Editing a minibinder against phosphoglycerate mutase

The target is the 2,3-diphosphoglycerate-dependent phosphoglycerate mutase from Clostridiaceae.

Target sequence: MSEVFIVRHGETDYNVQKRYCGSSEVDLNSKGMEQARALSDKLREHNIDIIITSSMKRAIQTASIIAEELNKSVVTVNGIHERCVGVYEGLTKEEVQEKYPELWAQKCTRTYDAAPDNGETIKEVEERVFEAINKLREEYSGQKILVVTHGFISRVINKYFNKVEEDEFYNFAMDNCDICKFEFSE

Starting binder: SKEEVDELYEKIKKEADEIMELLQKSGGVYDPELIRGMRIYIIWKIIYANRERKNRSVDTLEKIYKELQKLRDEVSKLAERVKKKKKK

Predicted starting complex, target first:
């Protein structure tokens, strides 16, 4: 059986500041680096075969720390990068409400077929993530893989593995450098 | 060009391998935290270079290559200083 361990990248300053990160390229902060080292200690007992990472800088940095500690290979895959939230990127919730009050009122980030200008809908993210996970299932059959990814993406991955109703989608949440285990059924 | 980025990526991998080898041979010479940090930096740069190779980003790959050459020079200089300190 193939086991998949999902990790949300380590803390960034945008996380601390509660800013929408999305497709923005921000670095791990010092706490995020420490989180990744601490997570590596927990991962030793799981005998991970290979580390898979999102192509975003913060995920790559997290994966690199884990790779050094575990002495494992890292592969970047497409489709598991964070949700692009368009014009909201870099802003806090309060700044969005002030600058884009009409978009905020539409609740476009929580509506399945809507998005802030230049952003991705939930539907678009879901399609690319499901495709990516299907490819990982095929390519890494029989292996224990670690997948370093993002907060919103982890919810979509949870939906892939578990039946999740619309009102339950947001009940799943991973903190920075949390780990969650899933299994591909055969 | 694809040939151009592939050639740069191979040069980057060679630089990374050489630095890793120098760091391994210097394991008892440097602060272990400094060694760990340099290894993490190299790993990150290789992953990032592979991403930029796929994006055909020649300028970014040249920048990464120069960064690793600079790191190799720094590691070599530190190794020389330690050898000199061991002389009477």
């Amino acid at each position: 059986m193939s086991e998949v361990f999902i990790v949300r990248h380590g803390e960034t300053d945008y996380n601390v500041q509660k800013r929408y990160c999305g497709s923005s390229e921000v670095d791990l902060n010092s706490k995020g680096m420490e989180q990744a080292r601490a997570l590596s200690d927990k991962l030793r007992e799981h005998n991970i075969d290979i580390i898979i990472t999102s192509s975003m800088k913060r995920a790559i940095q997290t994966a690199s720390i884990i790779a050094e500690e575990l002495n494992k290979s890292v592969v970047t895959v497409n489709g598991i990068h964070e949700r692009c939230v368009g014009v909201y990127e870099g802003l806090t919730k309060e700044e969005v409400q002030e600058k884009y009050p009409e978009l905020w009122a539409q609740k476009c980030t929580r509506t399945y077929d809507a998005a802030p200008d230049n952003g991705e809908t939930i539907k678009e993210v879901e399609e690319r993530v499901f495709e990516a996970i299907n490819k990982l299932r095929e390519e890494y059959s029989g292996q224990k893989i670690l997948v370093v990814t993002h907060g919103f993406i982890s919810r979509v991955i949870n939906k892939y593995f578990n039946k999740v109703e619309e009102d339950e989608f947001y009940n799943f949440a991973m903190d920075n450098c949390d780990i969650c285990k899933f299994e591909f059924s055969e | 060009s694809k040939e151009e980025v592939d050639e740069l990526y191979e040069k980057i991998k060679k630089e990374a391998d050489e630095i890793m080898e120098l760091l391994q041979k210097s394991g008892g010479v440097y602060d272990p935290e400094l060694i760990r940090g340099m290894r993490i930096y190299i790993i990150w740069k290789i992953i990032y270079a592979n991403r930029e190779r796929k994006n055909r980003s020649v300028d970014t790959l040249e920048k990464i290559y120069k960064e690793l050459q600079k790191l190799r020079d720094e590691v070599s200089k530190l190794a020389e200083r330690v050898k000199k300190k061991k002389k009477k």

All structures and binding outcomes here come from computation, and none was measured.

The first mutant was R39W/I47V/R51G, all in the binder's second helix. R39 formed a salt bridge with target E68, I47 packed against target I60 and V74, and R51 paired with target E25 and hydrogen-bonded to the backbone of target S55. The mutant showed much poorer predicted binding, with no reliable pose. Removing two salt bridges while trimming a hydrophobic contact was probably costly, though the edits cannot be judged separately.

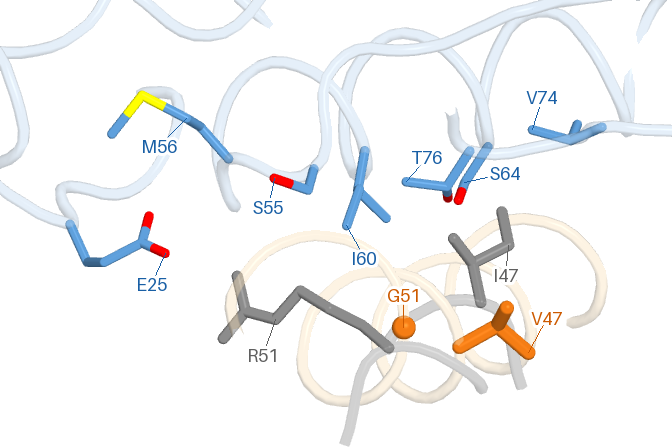
I47V and R51G on the parent's pose near target E25, S55, I60 and V74, with old side chains gray, new ones orange and target residues blue. Dashes in these pictures mark polar contacts in a single prediction; the text goes by what most predictions agree on, which may be fewer bonds.

Y30M changed a binder loop residue with no steady target contact. Due to this edit, the predicted interaction was reinforced, and the mutant became the parent. Methionine made no steady contact either, so the contacts do not explain the gain.

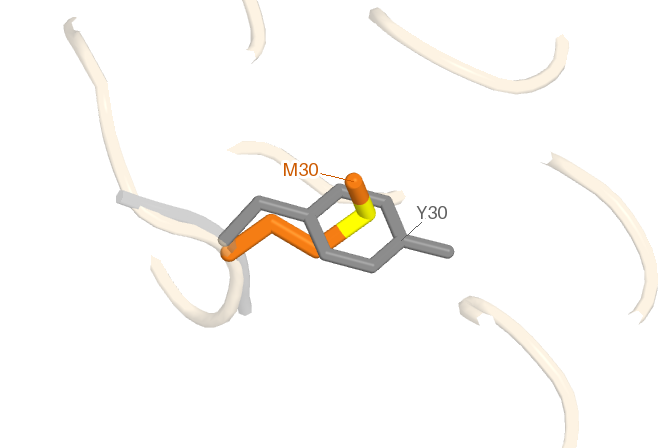
Y30M, with no target residue close enough to be drawn.

R39K altered the arginine that lay against target E68 and paired with its charge. Versus the parent, this mutant was predicted to be by far the weaker binder. No dependable pose emerged. Since lysine is also positive, charge alone seemed insufficient: arginine's longer reach and flat guanidinium group, which can offer a carboxylate two hydrogen bonds, may have mattered.

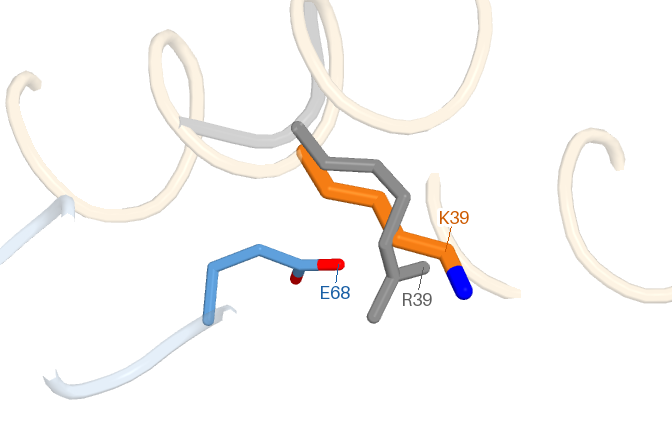
R39K beside target E68.

In R36G/I43F/R51H, the old R36 bridged to target E69 while lying against the like-charged target R37, I43 touched target S64 and E68, and R51 contacted target E25 and S55. The effect on predicted binding was a large reduction, and the binder could not be placed with confidence. Lost salt bridges, a helix-destabilizing glycine or a bulky phenylalanine could each have contributed.

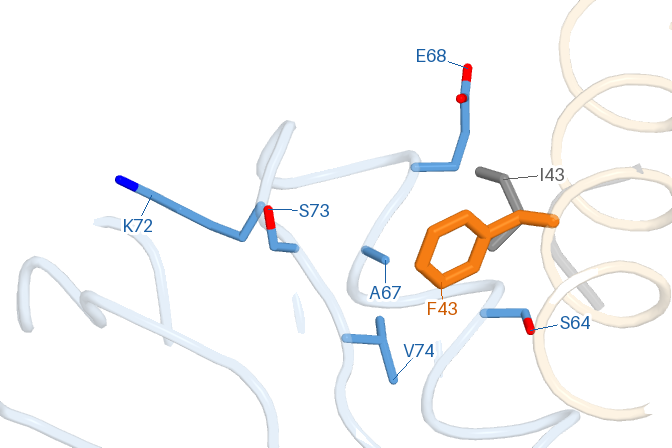
I43F on the parent's pose, near target S64, A67 and E68.

E33T/R36L/K54R changed the binder's partners for target R37 and E69, along with a lysine that grazed target T76. Modeling suggested that the binder lost much of its affinity. Its placement was uncertain. Neither threonine nor leucine can form a salt bridge, so the loss of two neighboring charge pairs was a plausible cause.

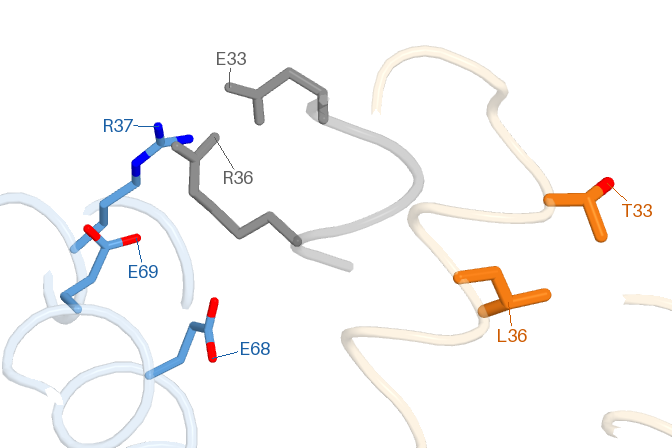
R36L and E33T on the parent's pose, near target R37, E68 and E69.

I43L/W44Y edited the middle of the second helix. I43 rested on target S64 and E68, while W44 packed against target K57, I60 and Q61 and shared a backbone hydrogen bond with target S64. The mutant showed much better predicted binding and became the parent. L43 still touched S64, and Y44 kept I60, Q61 and the hydrogen bond. The gain came without new partners; perhaps the smaller ring fitted better, or leucine stabilized the helix, but neither edit was tested alone.

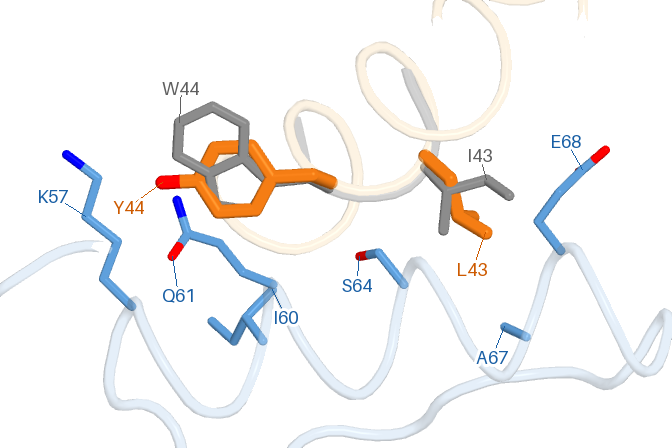
W44Y and I43L among target K57, I60, Q61, S64, A67 and E68.

R36E reversed the charge of the binder residue lying between target R37 and E69. Due to this edit, the predicted interaction was severely undermined, leaving no credible pose. Glutamate might have paired with R37, but it also faced the acidic E68 and E69. The result suggested that those acids mattered more here than the nearby positive charge.

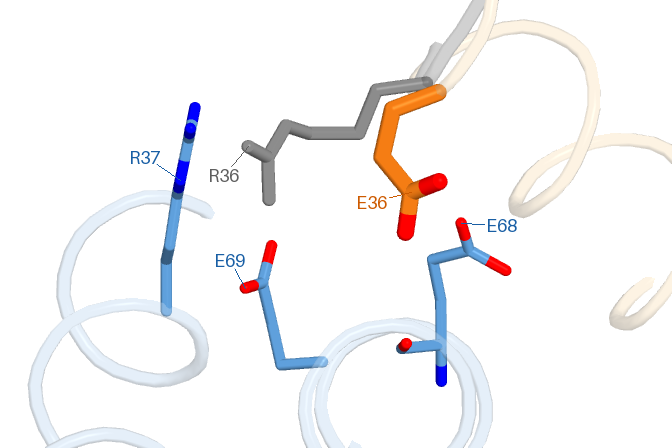
R36E on the parent's pose, near target R37, E68 and E69.

E33F/Y48W/R51A replaced the glutamate paired with target R37, a tyrosine that brushed target I60, and the arginine at target E25 and S55. Versus the parent, this mutant was expected to be a far weaker binder. It had no trustworthy pose. Salt bridges were removed at both ends of the binding helix, which may explain the loss, although the larger ring at 48 could also have interfered.

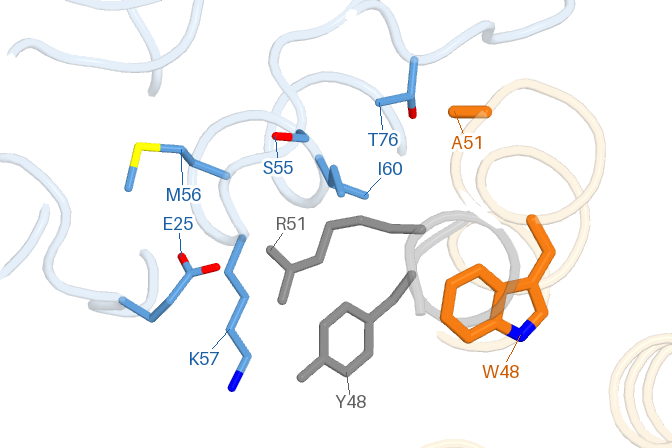
R51A and Y48W on the parent's pose, near target E25, S55, K57 and I60.

I40N changed a binder isoleucine nestled against target S64, I65 and E68. The effect on predicted binding was a steep reduction, with no convincing pose. Asparagine is similar in size but polar, and its amide probably paid a price for shedding water next to the hydrophobic I65.

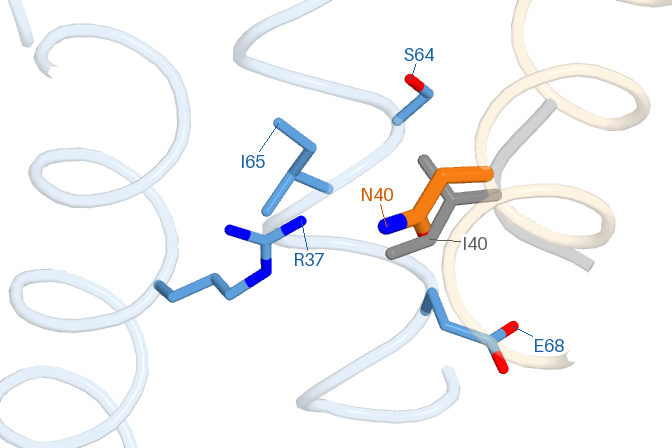
I40N near target R37, S64, I65 and E68.

I40A/R51Y/T60E changed the same isoleucine, the arginine at target E25 and S55, and a threonine in the binder's third helix with no steady contact. Modeling suggested that the binder gained affinity, and this mutant became the parent. A40 still touched target I65 and E68. Y51 gave up the salt bridge, but hydrogen-bonded to target S55 and packed against it and target T76, while binder E60 only grazed target K57. Elsewhere, binder Y48 settled onto target I60, and binder R36 no longer lay against target R37. Added aromatic packing and less charge repulsion may have helped, but no single edit can take the credit.

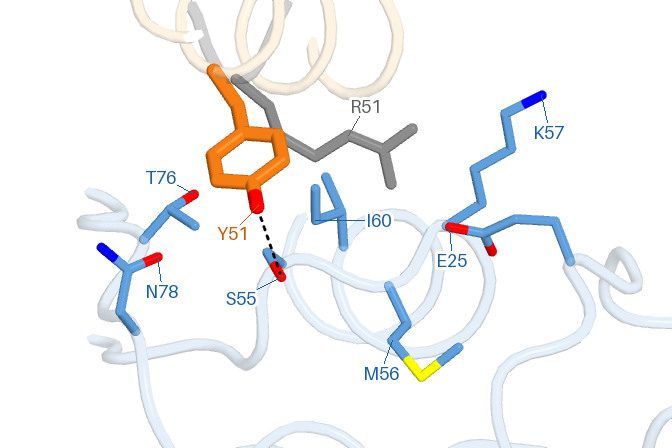
R51Y near target E25, S55, I60, T76 and N78.

G37S/R53L/K54R involved a binder glycine that lightly touched target R37 and two basic residues with no steady contacts. The mutant showed essentially unchanged predicted binding, and the parent was kept. S37 remained marginal, L53 found no partner, and R54 hydrogen-bonded to the backbone of target T76. Binder A40 lost touch with target E68, and binder Y51 lost its hydrogen bond to target S55, so small gains and losses may have canceled.

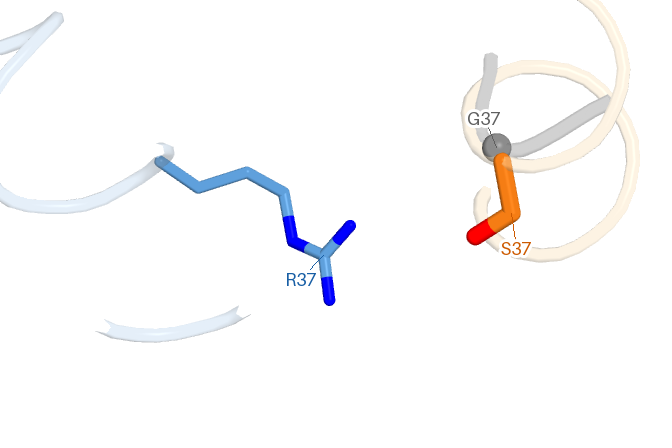
G37S beside target R37.

R36E/L43N/Y51E replaced the salt bridge to target E69, a leucine now packed against target S64 and A67, and the tyrosine at target S55 and T76. Due to these edits, the predicted interaction was badly undermined, and no pose was reliable. R36E had already been damaging alone in an earlier parent, and making two packing residues polar may have added to the harm.

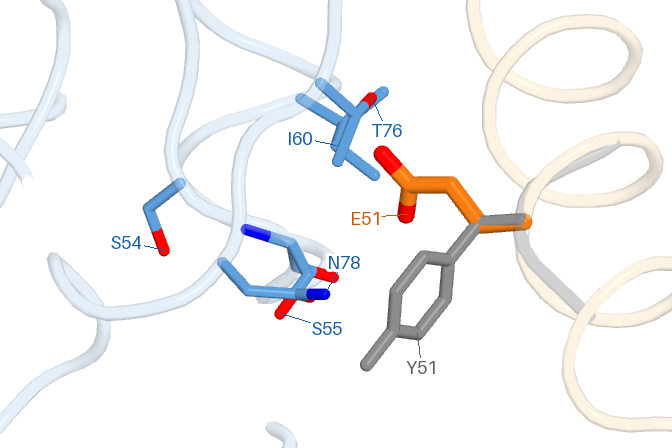
Y51E on the parent's pose, near target S55, I60 and T76.

R36S changed only the arginine bridging to target E69. Versus the parent, this mutant was predicted to be much the weaker binder. Serine hydrogen-bonded to target R37, E68 and E69, while binder Y51 lost its bond to target S55. Bonds from a short, neutral side chain apparently could not replace the charge pair, so having more partners did not mean a better design.

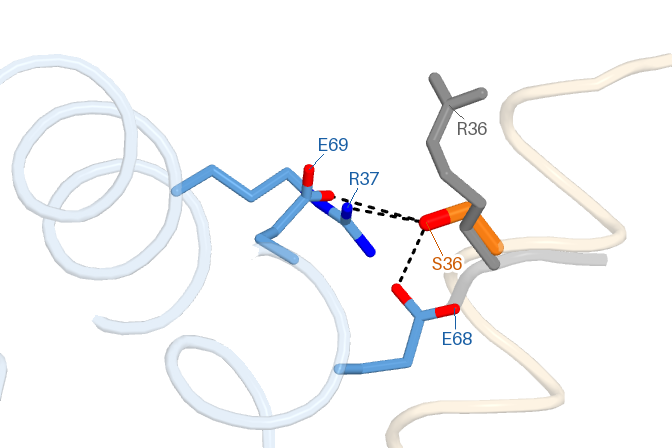
R36S near target R37, E68 and E69.

L43R/Y44D altered the leucine against target S64 and A67 and the tyrosine against target K57, I60 and Q61. The effect on predicted binding was a large reduction, and the pose could not be determined. Both edits put charges into the packed center of the interface, where they were probably hard to bury, and aspartate also lacked the ring that had covered I60.

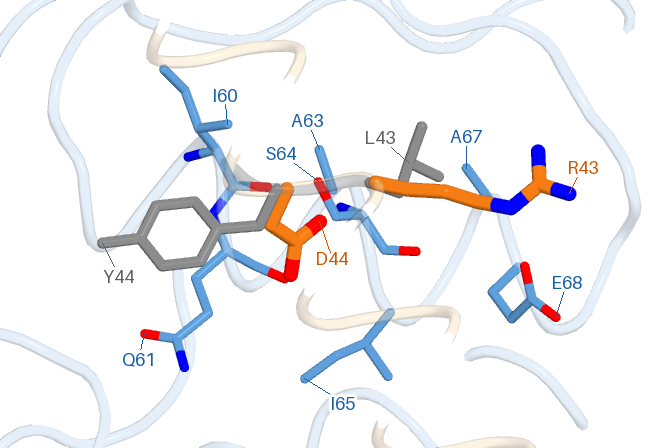
Y44D and L43R on the parent's pose, near target I60, Q61, S64, A67 and E68.

A40T/L43H changed the alanine touching target I65 and E68 and the leucine touching target S64 and A67. Modeling suggested that the binder lost a great deal of affinity. T40 kept I65 and hydrogen-bonded to E68, while H43 shifted onto E68. Binder R39 stopped packing against E68, and binder Y44 lost its backbone hydrogen bond with S64. Binder I47 gained contact with S64, but binder R36 was again close to target R37. The more polar pair seemed to disturb how the helix was seated.

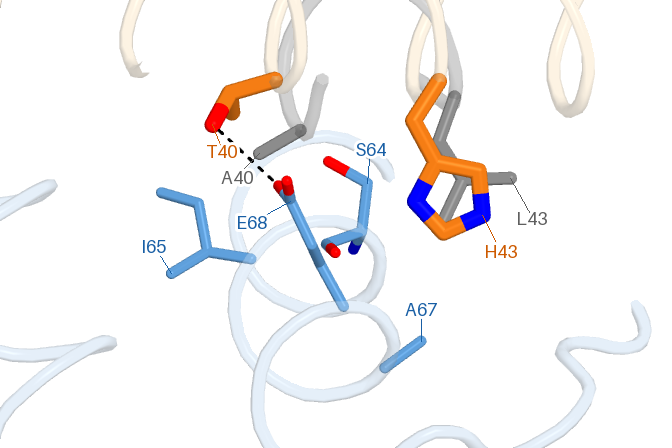
A40T and L43H near target S64, I65, A67 and E68.

R36N/Y51T/E60W replaced the binder's partner for target E69, its ring against target S55 and T76, and a glutamate grazing target K57. The mutant showed far poorer predicted binding and had no dependable pose. Losing R36 may have been enough, given the single edits there, and threonine offered less packing surface than tyrosine.

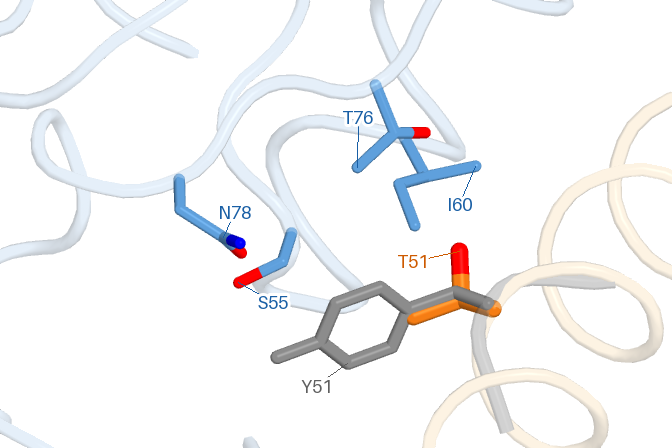
Y51T on the parent's pose, near target S55, I60, T76 and N78.

E33L/A40H changed the glutamate paired with target R37 and the alanine against target I65 and E68. Due to these edits, the predicted interaction was greatly undermined. L33 made no steady contact. H40 packed against target S64 and I65 and hydrogen-bonded to S64 and the backbone of target Q61. As with A40T/L43H, binder Y44 lost its backbone hydrogen bond, I47 reached S64, and R36 approached target R37. A polar residue at 40 may again have shifted the helix, though the missing salt bridge could also account for the loss.

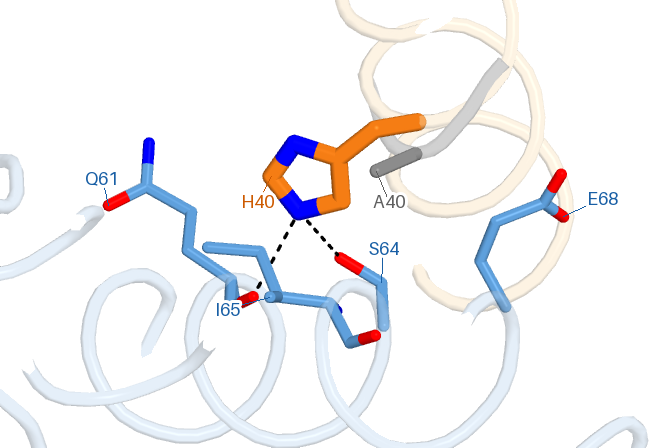
A40H near target Q61, S64, I65 and E68.

The best design overall was therefore the parent carrying Y30M/I40A/I43L/W44Y/R51Y/T60E. It was predicted to bind far better than the starting binder, with a confidently modeled interface.

Final binder: SKEEVDELYEKIKKEADEIMELLQKSGGVMDPELIRGMRAYILYKIIYANYERKNRSVDELEKIYKELQKLRDEVSKLAERVKKKKKK

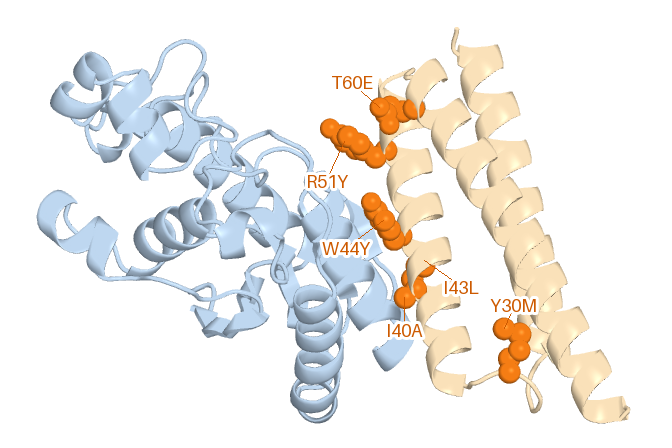
The whole final complex, with the target pale blue, the binder pale orange and side chains that differ from the start as orange spheres.

For this target, the predictions favored a binder helix with charge pairs at one end and largely nonpolar packing along the rest. Binder positions 36 and 39 favored arginine, facing target E69 and E68; glutamate or serine at 36, and even lysine at 39, each did badly alone. Binder E33 paired with target R37 and seemed worth keeping, though it was never changed by itself.

In the center, the predictions favored a nonpolar residue at binder position 40 against target I65, with alanine sufficient, along with leucine at 43 against target S64 and A67 and tyrosine at 44 against target K57, I60 and Q61. Farther along, the best design kept I47 against target I60 and V74 and Y48 against target K57 and I60, and used tyrosine at 51 against target S55 and T76. The predictions argued against giving up either arginine at 36 or 39, and against polar or charged replacements at 40 and 43 or aspartate at 44, although among these central edits only I40N was tested alone.